# A nanobody on the helix and strand face of KhpA

The surface covered by this nanobody lay across helices, a short glycine-containing loop and a neighbouring strand of KhpA, a bacterial RNA-binding protein. It combined aliphatic side chains and exposed backbone with charged groups of both signs.

Target sequence: MFKELVEQIAKAIADHPDKVQVTEVVGERTCVLELRVAPEDLGKIIGRQGRTARAIRTILSAAATKQGKRAVLEILE

Starting nanobody: QVQLVESGGGLVQPGGSLRLSCVDSRSTISIYENNWYRQAPGKERELVAALLRSGGTAYADSVKGRFTISRDNAKNTVYLQMRDLKPEDTAVYYCNLQGLGGDGDDPWGQGTQVTVSS

Co-folded model of the target and the binder:
């Protein structure tokens, strides 16, 4: 669920959606969503004012809270 | 509680170089994404450079090839090396730390003025 959520948002933003990869690493209290994108898409994922990445993290956090969990987003290239 | 301090700005001629520094005495910068922004008079603040925790970087098109973001974990310091400076780089430069969870307000420092003029 978290993996698919992050994938759909990132693919909608990226110029190279075929390069979007999401890995979910499940910890005891925290899930880490690792988002890999093409290097040329990093700026779009972060956003001109940093708001895009923050918005994705806010949505992910809300979805995780519904399930009694924490989830964070690590952006990788 | 978090207090970011930018430094290294100043007046420089076109073609010159400056290195900006950002330190925070109360947090470990490596657990955050480390970003530099700038704001020129009458304009919105814009992302200049971003450094991911993994070491990946992103730059605004206007500074690509001229600016380099880096981090020294031992000194808990983020740098912005600026080369081949142009008058349009004139702005107040701010560093910013963004957490991975998207919760809360990430703090901003006072900024450091960079002025590029003949």
């Amino acid at each position: 669920m978290f993996k698919e959520l992050v994938e759909q948002i990132a693919k909608a933003i990226a110029d190279h959606p075929d390069k979007v990869q999401v890995t979910e690493v499940v910890g005891e209290r925290t899930c880490v969503l690792e988002l890999r994108v093409a290097p040329e898409d990093l700026g779009k994922i972060i956003g001109r004012q940093g708001r895009t990445a923050r918005a994705i993290r806010t949505i992910l956090s809300a979805a995780a809270t519904k399930q009694g969990k924490r989830a964070v987003l690590e952006i990788l290239e | 509680q978090v207090q970011l301090v930018e430094s290294g700005g100043g007046l420089v001629q076109p073609g010159g170089s400056l290195r900006l520094s950002c330190v925070d005495s109360r947090s470990t910068i490596s657990i955050y994404e480390n970003n530099w922004y700038r704001q020129a008079p009458g304009k919105e603040r814009e992302l200049v450079a971003a450094l991911l925790r993994s070491g990946g970087t992103a730059y605004a098109d206007s500074v690509k090839g001229r600016f380099t973001i880096s981090r020294d974990n031992a000194k808990n310091t983020v740098y912005l090396q600026m080369r081949d400076l142009k008058p349009e780089d004139t702005a107040v430069y701010y560093c910013n730390l963004q957490g991975l969870g998207g919760d809360g307000d990430d703090p901003w420092g006072q900024g450091t003025q960079v002025t590029v003029s003949s």

No experiments were involved: all structures and binding outcomes were computational predictions. Residues were numbered sequentially along each chain, not by an antibody scheme.

In the starting model, the binder's CDR2 laid L52 against target L42, I75 and L76 and paired R53 with target E74. Binder E33 in CDR1 formed a salt bridge with target R57, CDR3 reached the strand, and framework residues met the loop around target Q49. Each trial mutated the best binder so far, called the template, and was compared with it.

## The strand and the adjoining helices

In trial 1, L100K was expected to leave binding far short of the template's. Binder L100 in CDR3 had rested on target V72 and E74 while its backbone hydrogen-bonded to target R57 and the backbone of L73. With lysine, no reliable pose emerged. A flexible, charged side chain may have been a poor support for this backbone pairing.

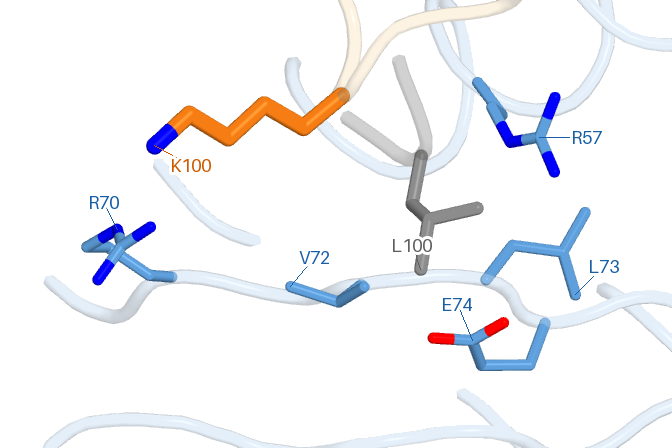
L100K beside target R57, V72, L73 and E74, with the old side chain gray, the new one orange and the target's residues blue. The close-ups each come from a single predicted structure, whose polar contacts are dashed; the discussion ignores those that don't recur across predictions.

The A50W variant of trial 2 was predicted to bind far better than the template. Alanine at this CDR2 position had only grazed target I46, whereas tryptophan packed against I46, G50 and A53. Glycine and alanine leave room for a broad ring, so the indole plausibly filled a shallow hollow. Binder Y37 gained hydrogen bonds to target R54 and the Q49 backbone, although binder E44 and L47 lost hydrogen bonds to the loop. A50W was carried forward.

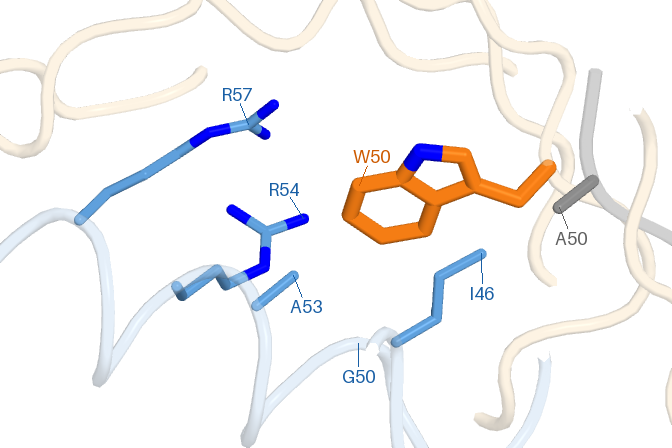
A50W with target I46, G50 and A53.

Per the model, G56N in trial 3 probably impaired recognition. The CDR2 glycine had scarcely reached target E77, and asparagine packed against it. That added contact did not explain the loss, though the loop may have needed glycine's backbone freedom.

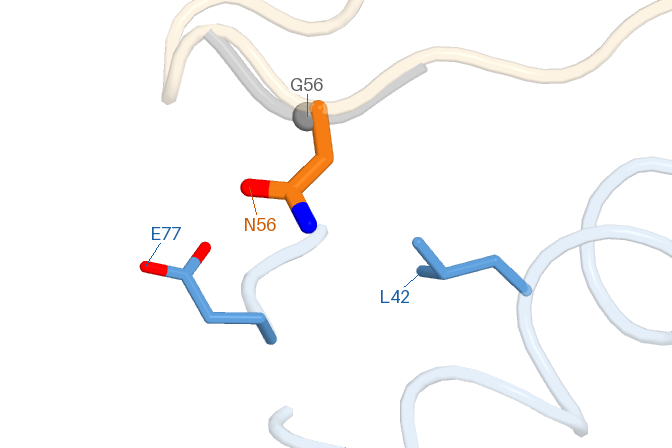
G56N near target L42 and E77.

Introduced in trial 4, W50N was a large predicted setback. Without the ring that had covered target I46, G50 and A53, the binder could not be placed with confidence. A small polar amide was presumably a poor match for this nonpolar patch.

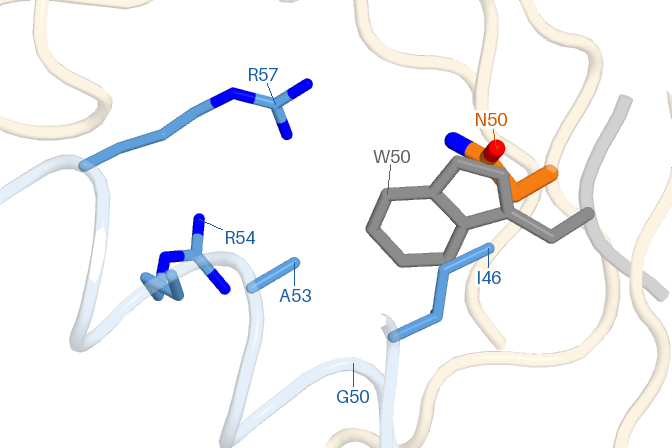
W50N with target I46, G50 and A53.

## The nonpolar surface under CDR2

In trial 5, the L52I/N96Q variant had stronger modelled binding than the template. Binder L52 by then packed only on target L42 and I75, and isoleucine reached L76 as well. In CDR3, N96 had brushed target R54, glutamine made no lasting contact, and L100 lost its packing on target V72. A better fit at position 52 was plausible, but the trial did not separate the mutations. Both entered the template.

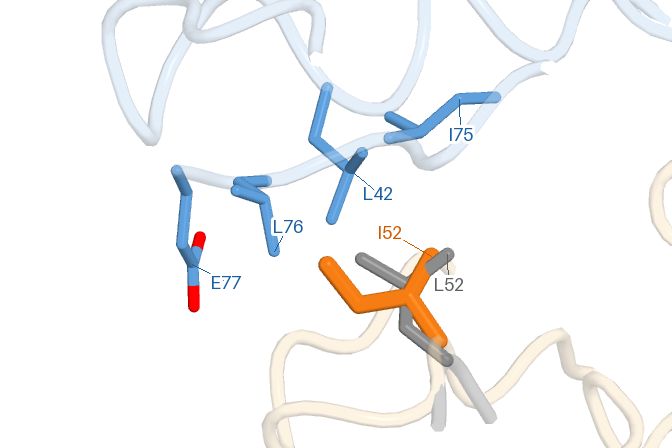
L52I with target L42, I75 and L76.

Given I52M, the variant of trial 6 was expected to bind far less well than the template. Methionine kept target L42 and I75 but lost L76, and binder Y37 lost its hydrogen bond to target R54. A flexible, unbranched chain apparently could not reproduce the fit of isoleucine.

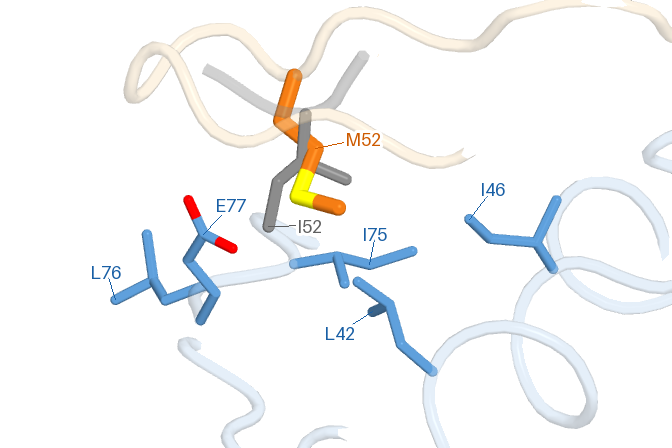
I52M among target L42, I46, I75 and L76.

Trial 7 tested W50I/G102S, and its computed binding was judged far worse. Binder W50 had covered target I46, G50 and A53, while G102 had skimmed target R57, T58 and S61. The variant had no dependable pose. Loss of the ring was a likely cause, although the serine may have contributed.

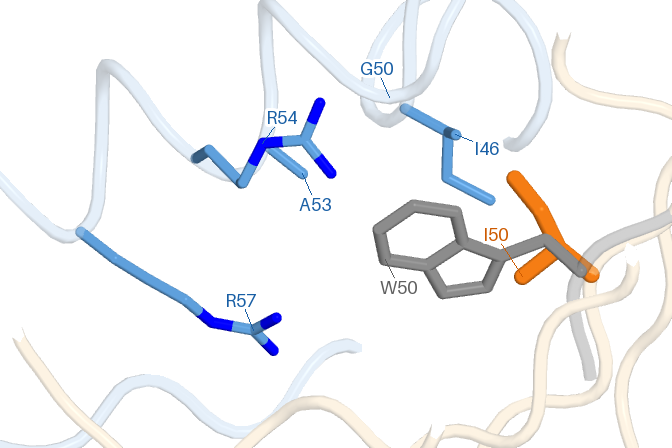
W50I, laid onto the earlier design's pose, with target I46, G50 and A53.

## The target's arginines

According to the model, E33D in trial 8 probably weakened recognition. Aspartate kept the salt bridge to target R57 and avoided glutamate's close approach to the like charge of target E74. These contacts did not account for the decline; perhaps the shorter chain formed the bridge with poorer geometry.

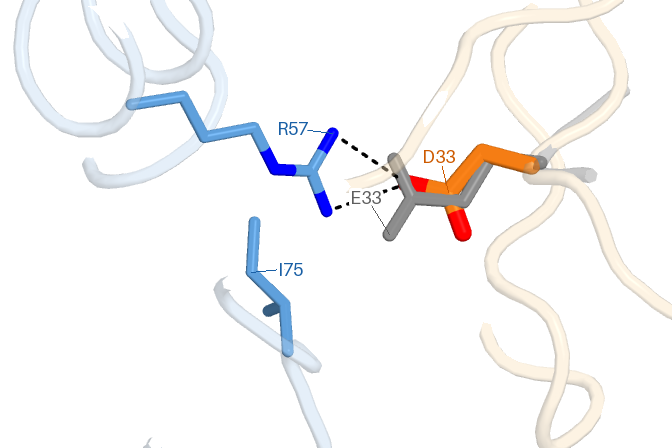
E33D near target R57 and I75.

In trial 9, T57A/D103Y was predicted to be a neutral change. Binder position 57 remained marginal to target L42 and E77. Binder D103 had formed a salt bridge with target R70, whereas tyrosine packed on S61 and R70 and hydrogen-bonded to the A71 backbone. The salt bridge from binder E44 to target R51 also disappeared. Gains and losses may have cancelled, and neither mutation was kept.

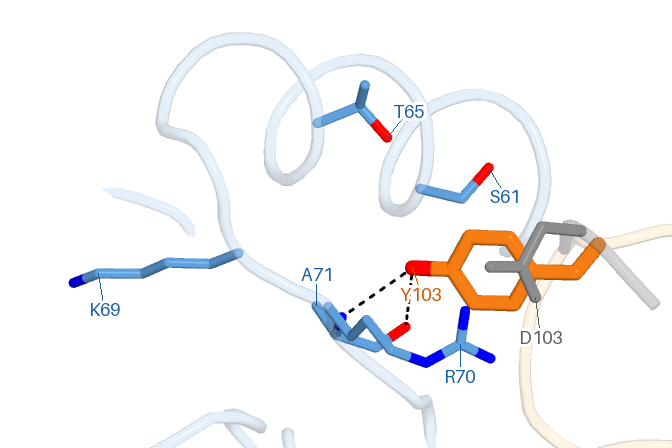
D103Y with target S61, R70 and A71.

## CDR1 and CDR2 between helix and strand

In the W50Y/I52V variant of trial 10, modelled binding was far weaker than in the template. Tyrosine retained target I46 and hydrogen-bonded to R57 but gave up G50 and A53, while valine lost target L76. New hydrogen bonds to target I75 and E77 apparently did not make up for the reduced packing and the lost hydrogen bonds of binder Y37.

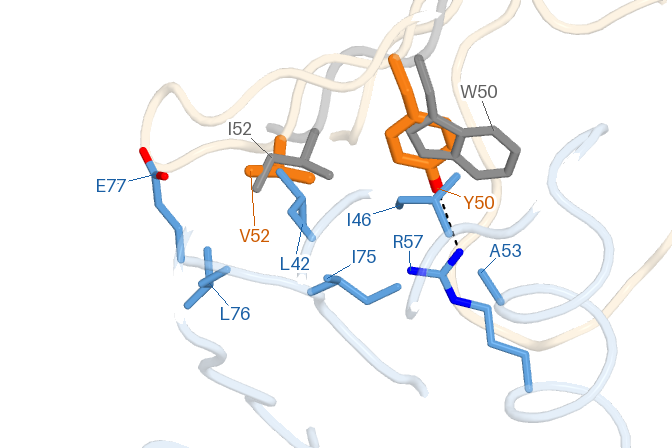
W50Y/I52V with target L42, I46, A53, R57, I75 and L76.

With I52V alone, trial 11 was expected to fall far short of the template. Valine held target L42 and I75 but not L76. It branches like isoleucine and is one carbon shorter, which suggested that reach mattered as well as shape. Because this mutation sufficed for a large loss, the effect of W50Y in the previous trial remained unknown.

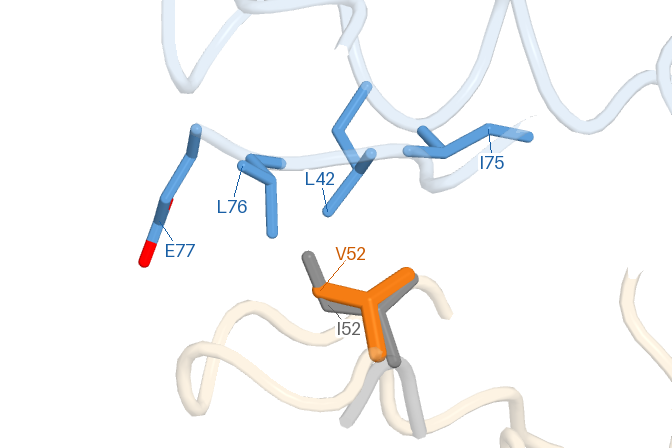
I52V with target L42, I75 and L76.

The E33K/N34S variant of trial 12 was predicted to bind far worse. Binder E33 had paired with target R57, N34 had made no steady contact, and the variant yielded no trustworthy pose. Repulsion between lysine and the target arginine was a reasonable inference, though N34S could have disturbed the nanobody itself.

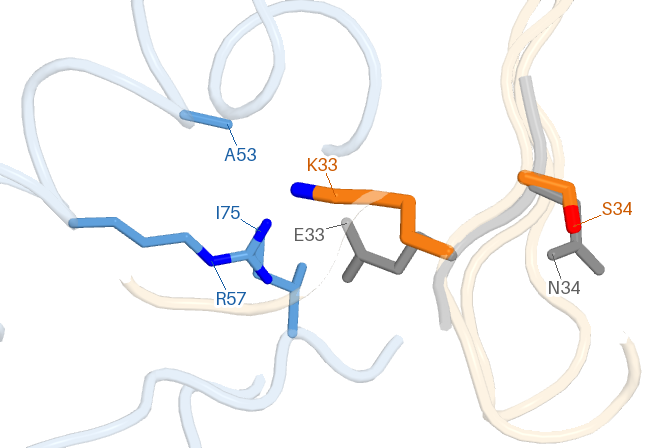
E33K/N34S, laid onto the earlier design's pose, with target A53, R57 and I75.

Per the model, A58H in trial 13 probably left recognition intact. Histidine packed on target G43 and I46, which alanine had only brushed. The site seemed to accept extra bulk without rewarding it, and the template kept alanine.

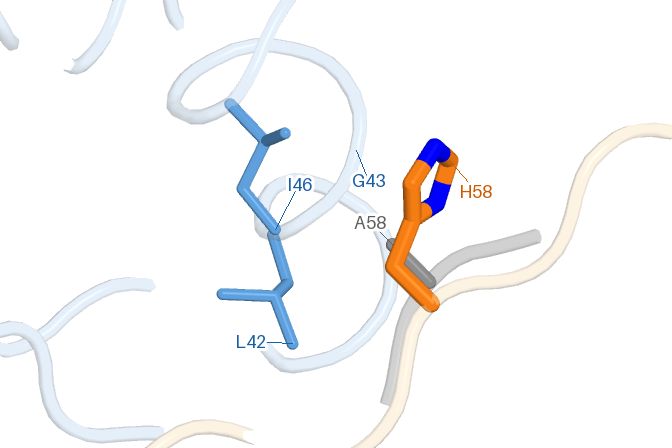
A58H beside target L42, G43 and I46.

## Along the strand to the target's C-terminus

Introduced together in trial 14, R53K/L100V was a large setback for predicted binding. Lysine preserved the packing and salt bridge with target E74. Valine preserved the backbone hydrogen bonds to target R57 and L73 and added packing on R57 and V72. The contacts left the loss unexplained, and neither mutation could be singled out.

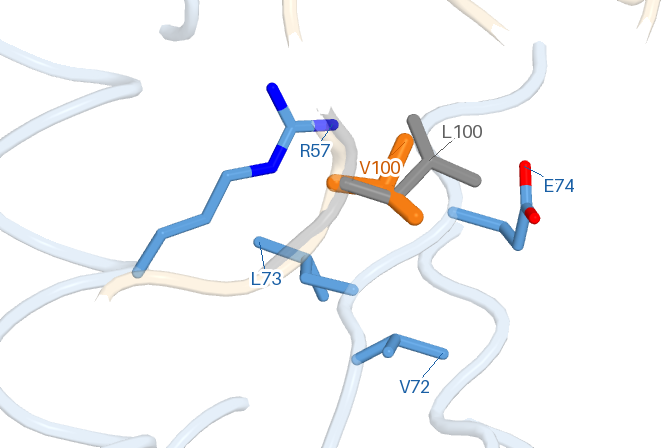
L100V with target R57, V72, L73 and E74.

In trial 15, the G56S variant had weaker computed binding than the template. Serine packed on target E77 and hydrogen-bonded to it, but binder I52 lost its packing on target I75 and L76. As with asparagine, closer contact with E77 came with a poorer result, consistent with a loop that was best shaped by glycine.

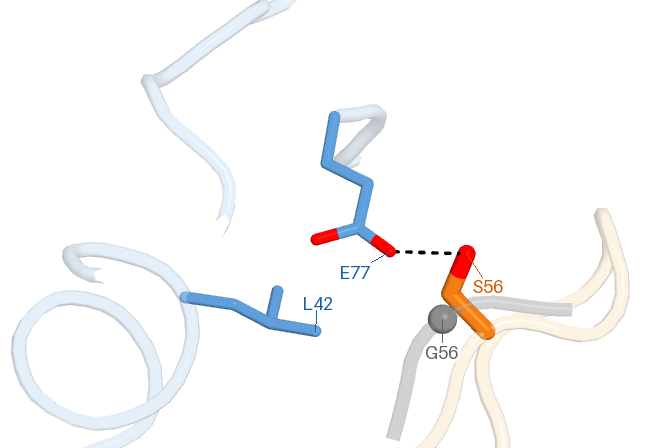
G56S near target L42 and E77.

Given I52F, the variant of trial 16 was expected to bind far more weakly. Phenylalanine kept target L42 and I75 but exchanged L76 for I46, and binder W50 lost its packing on target A53. The ring may have crowded its neighbour, and like methionine and valine it missed target L76.

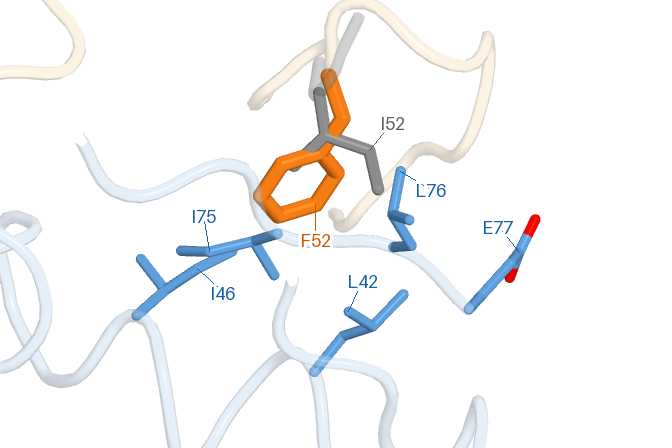
I52F among target L42, I46, I75 and L76.

## The centre of the interface and its rim

Trial 17 tested E33Y/Q98W, and its modelled binding was judged far worse. Tyrosine removed the charge that had paired with target R57, while tryptophan added bulk where binder Q98 had lightly touched target R54 and R57. No reliable pose was found, and either mutation could have been responsible.

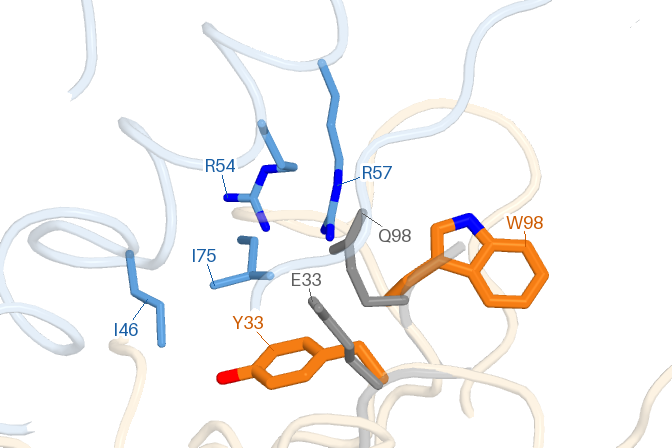
E33Y/Q98W, laid onto the earlier design's pose, with target I46, R54, R57 and I75.

In the model, S54A in trial 18 probably left recognition unchanged. Both side chains merely grazed target L76, so the hydroxyl appeared dispensable. The template retained serine.

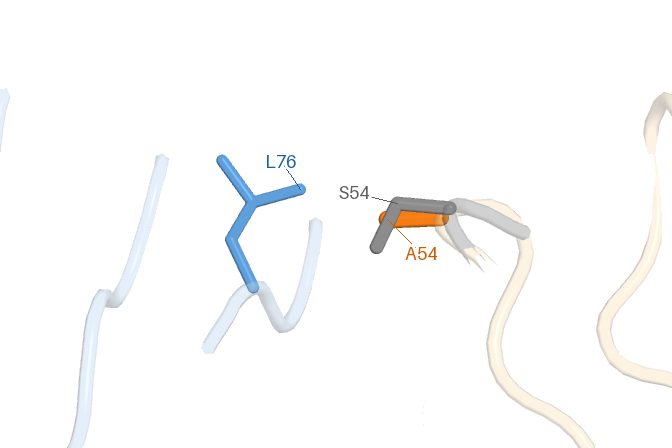
S54A beside target L76.

In trial 19, W50A/I52L was a large predicted setback. It restored the starting sequence except for N96Q. Alanine again hardly reached target I46, leucine packed on target I75 and L76 but not L42, and binder Y37 traded its hydrogen bonds to target Q49 and R54 for one to the G50 backbone. N96Q alone therefore seemed unable to sustain the earlier gains.

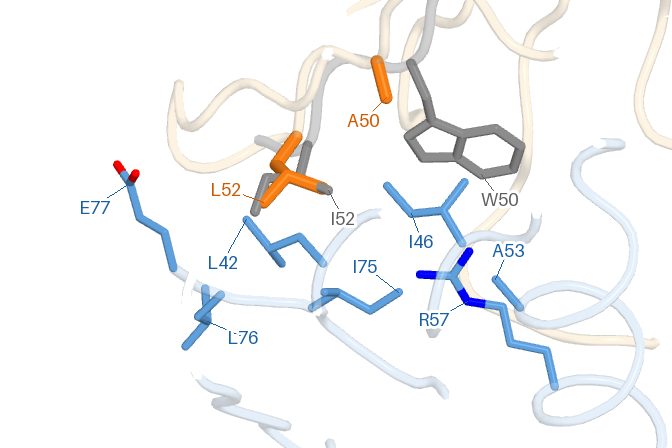
W50A/I52L with target L42, I46, A53, I75 and L76.

## The interface as a whole

The best design was the template from trial 5, carrying A50W/L52I/N96Q. It was predicted to bind far better than the starting nanobody, and its interface was modelled with confidence.

Final nanobody: QVQLVESGGGLVQPGGSLRLSCVDSRSTISIYENNWYRQAPGKERELVAWLIRSGGTAYADSVKGRFTISRDNAKNTVYLQMRDLKPEDTAVYYCQLQGLGGDGDDPWGQGTQVTVSS

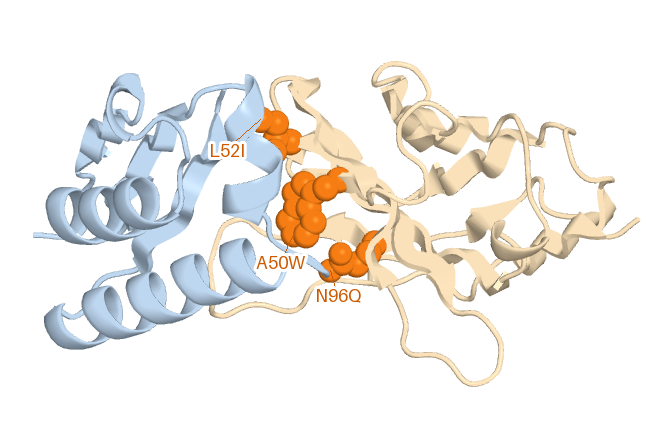
The final complex, with the target pale blue, the binder pale orange and the side chains that differ from the start as orange spheres.

The predictions favored a closely fitted nonpolar centre in CDR2: tryptophan at binder position 50 over target I46, G50 and A53, and isoleucine at position 52 against target L42, I75 and L76. Around it, the preferred design paired binder E33, E44 and D103 with target R57, R51 and R70, respectively, and binder R53 with target E74. Binder Y37 and L47 held the loop at target Q49, and the backbone of binder L100 paired with target L73. Among these surrounding positions, single mutations supported glutamate over aspartate at 33 and leucine over lysine at 100.

The predictions tolerated S54A, A58H and T57A/D103Y without gain. They disfavored small residues at binder position 50, methionine, valine or phenylalanine at 52, asparagine or serine in place of G56, the R53K/L100V pair, and both variants that lacked an acid at 33. Added contacts at the rim brought no predicted benefit, so the favored binder was one that filled the central nonpolar patch precisely and kept complementary charges around it.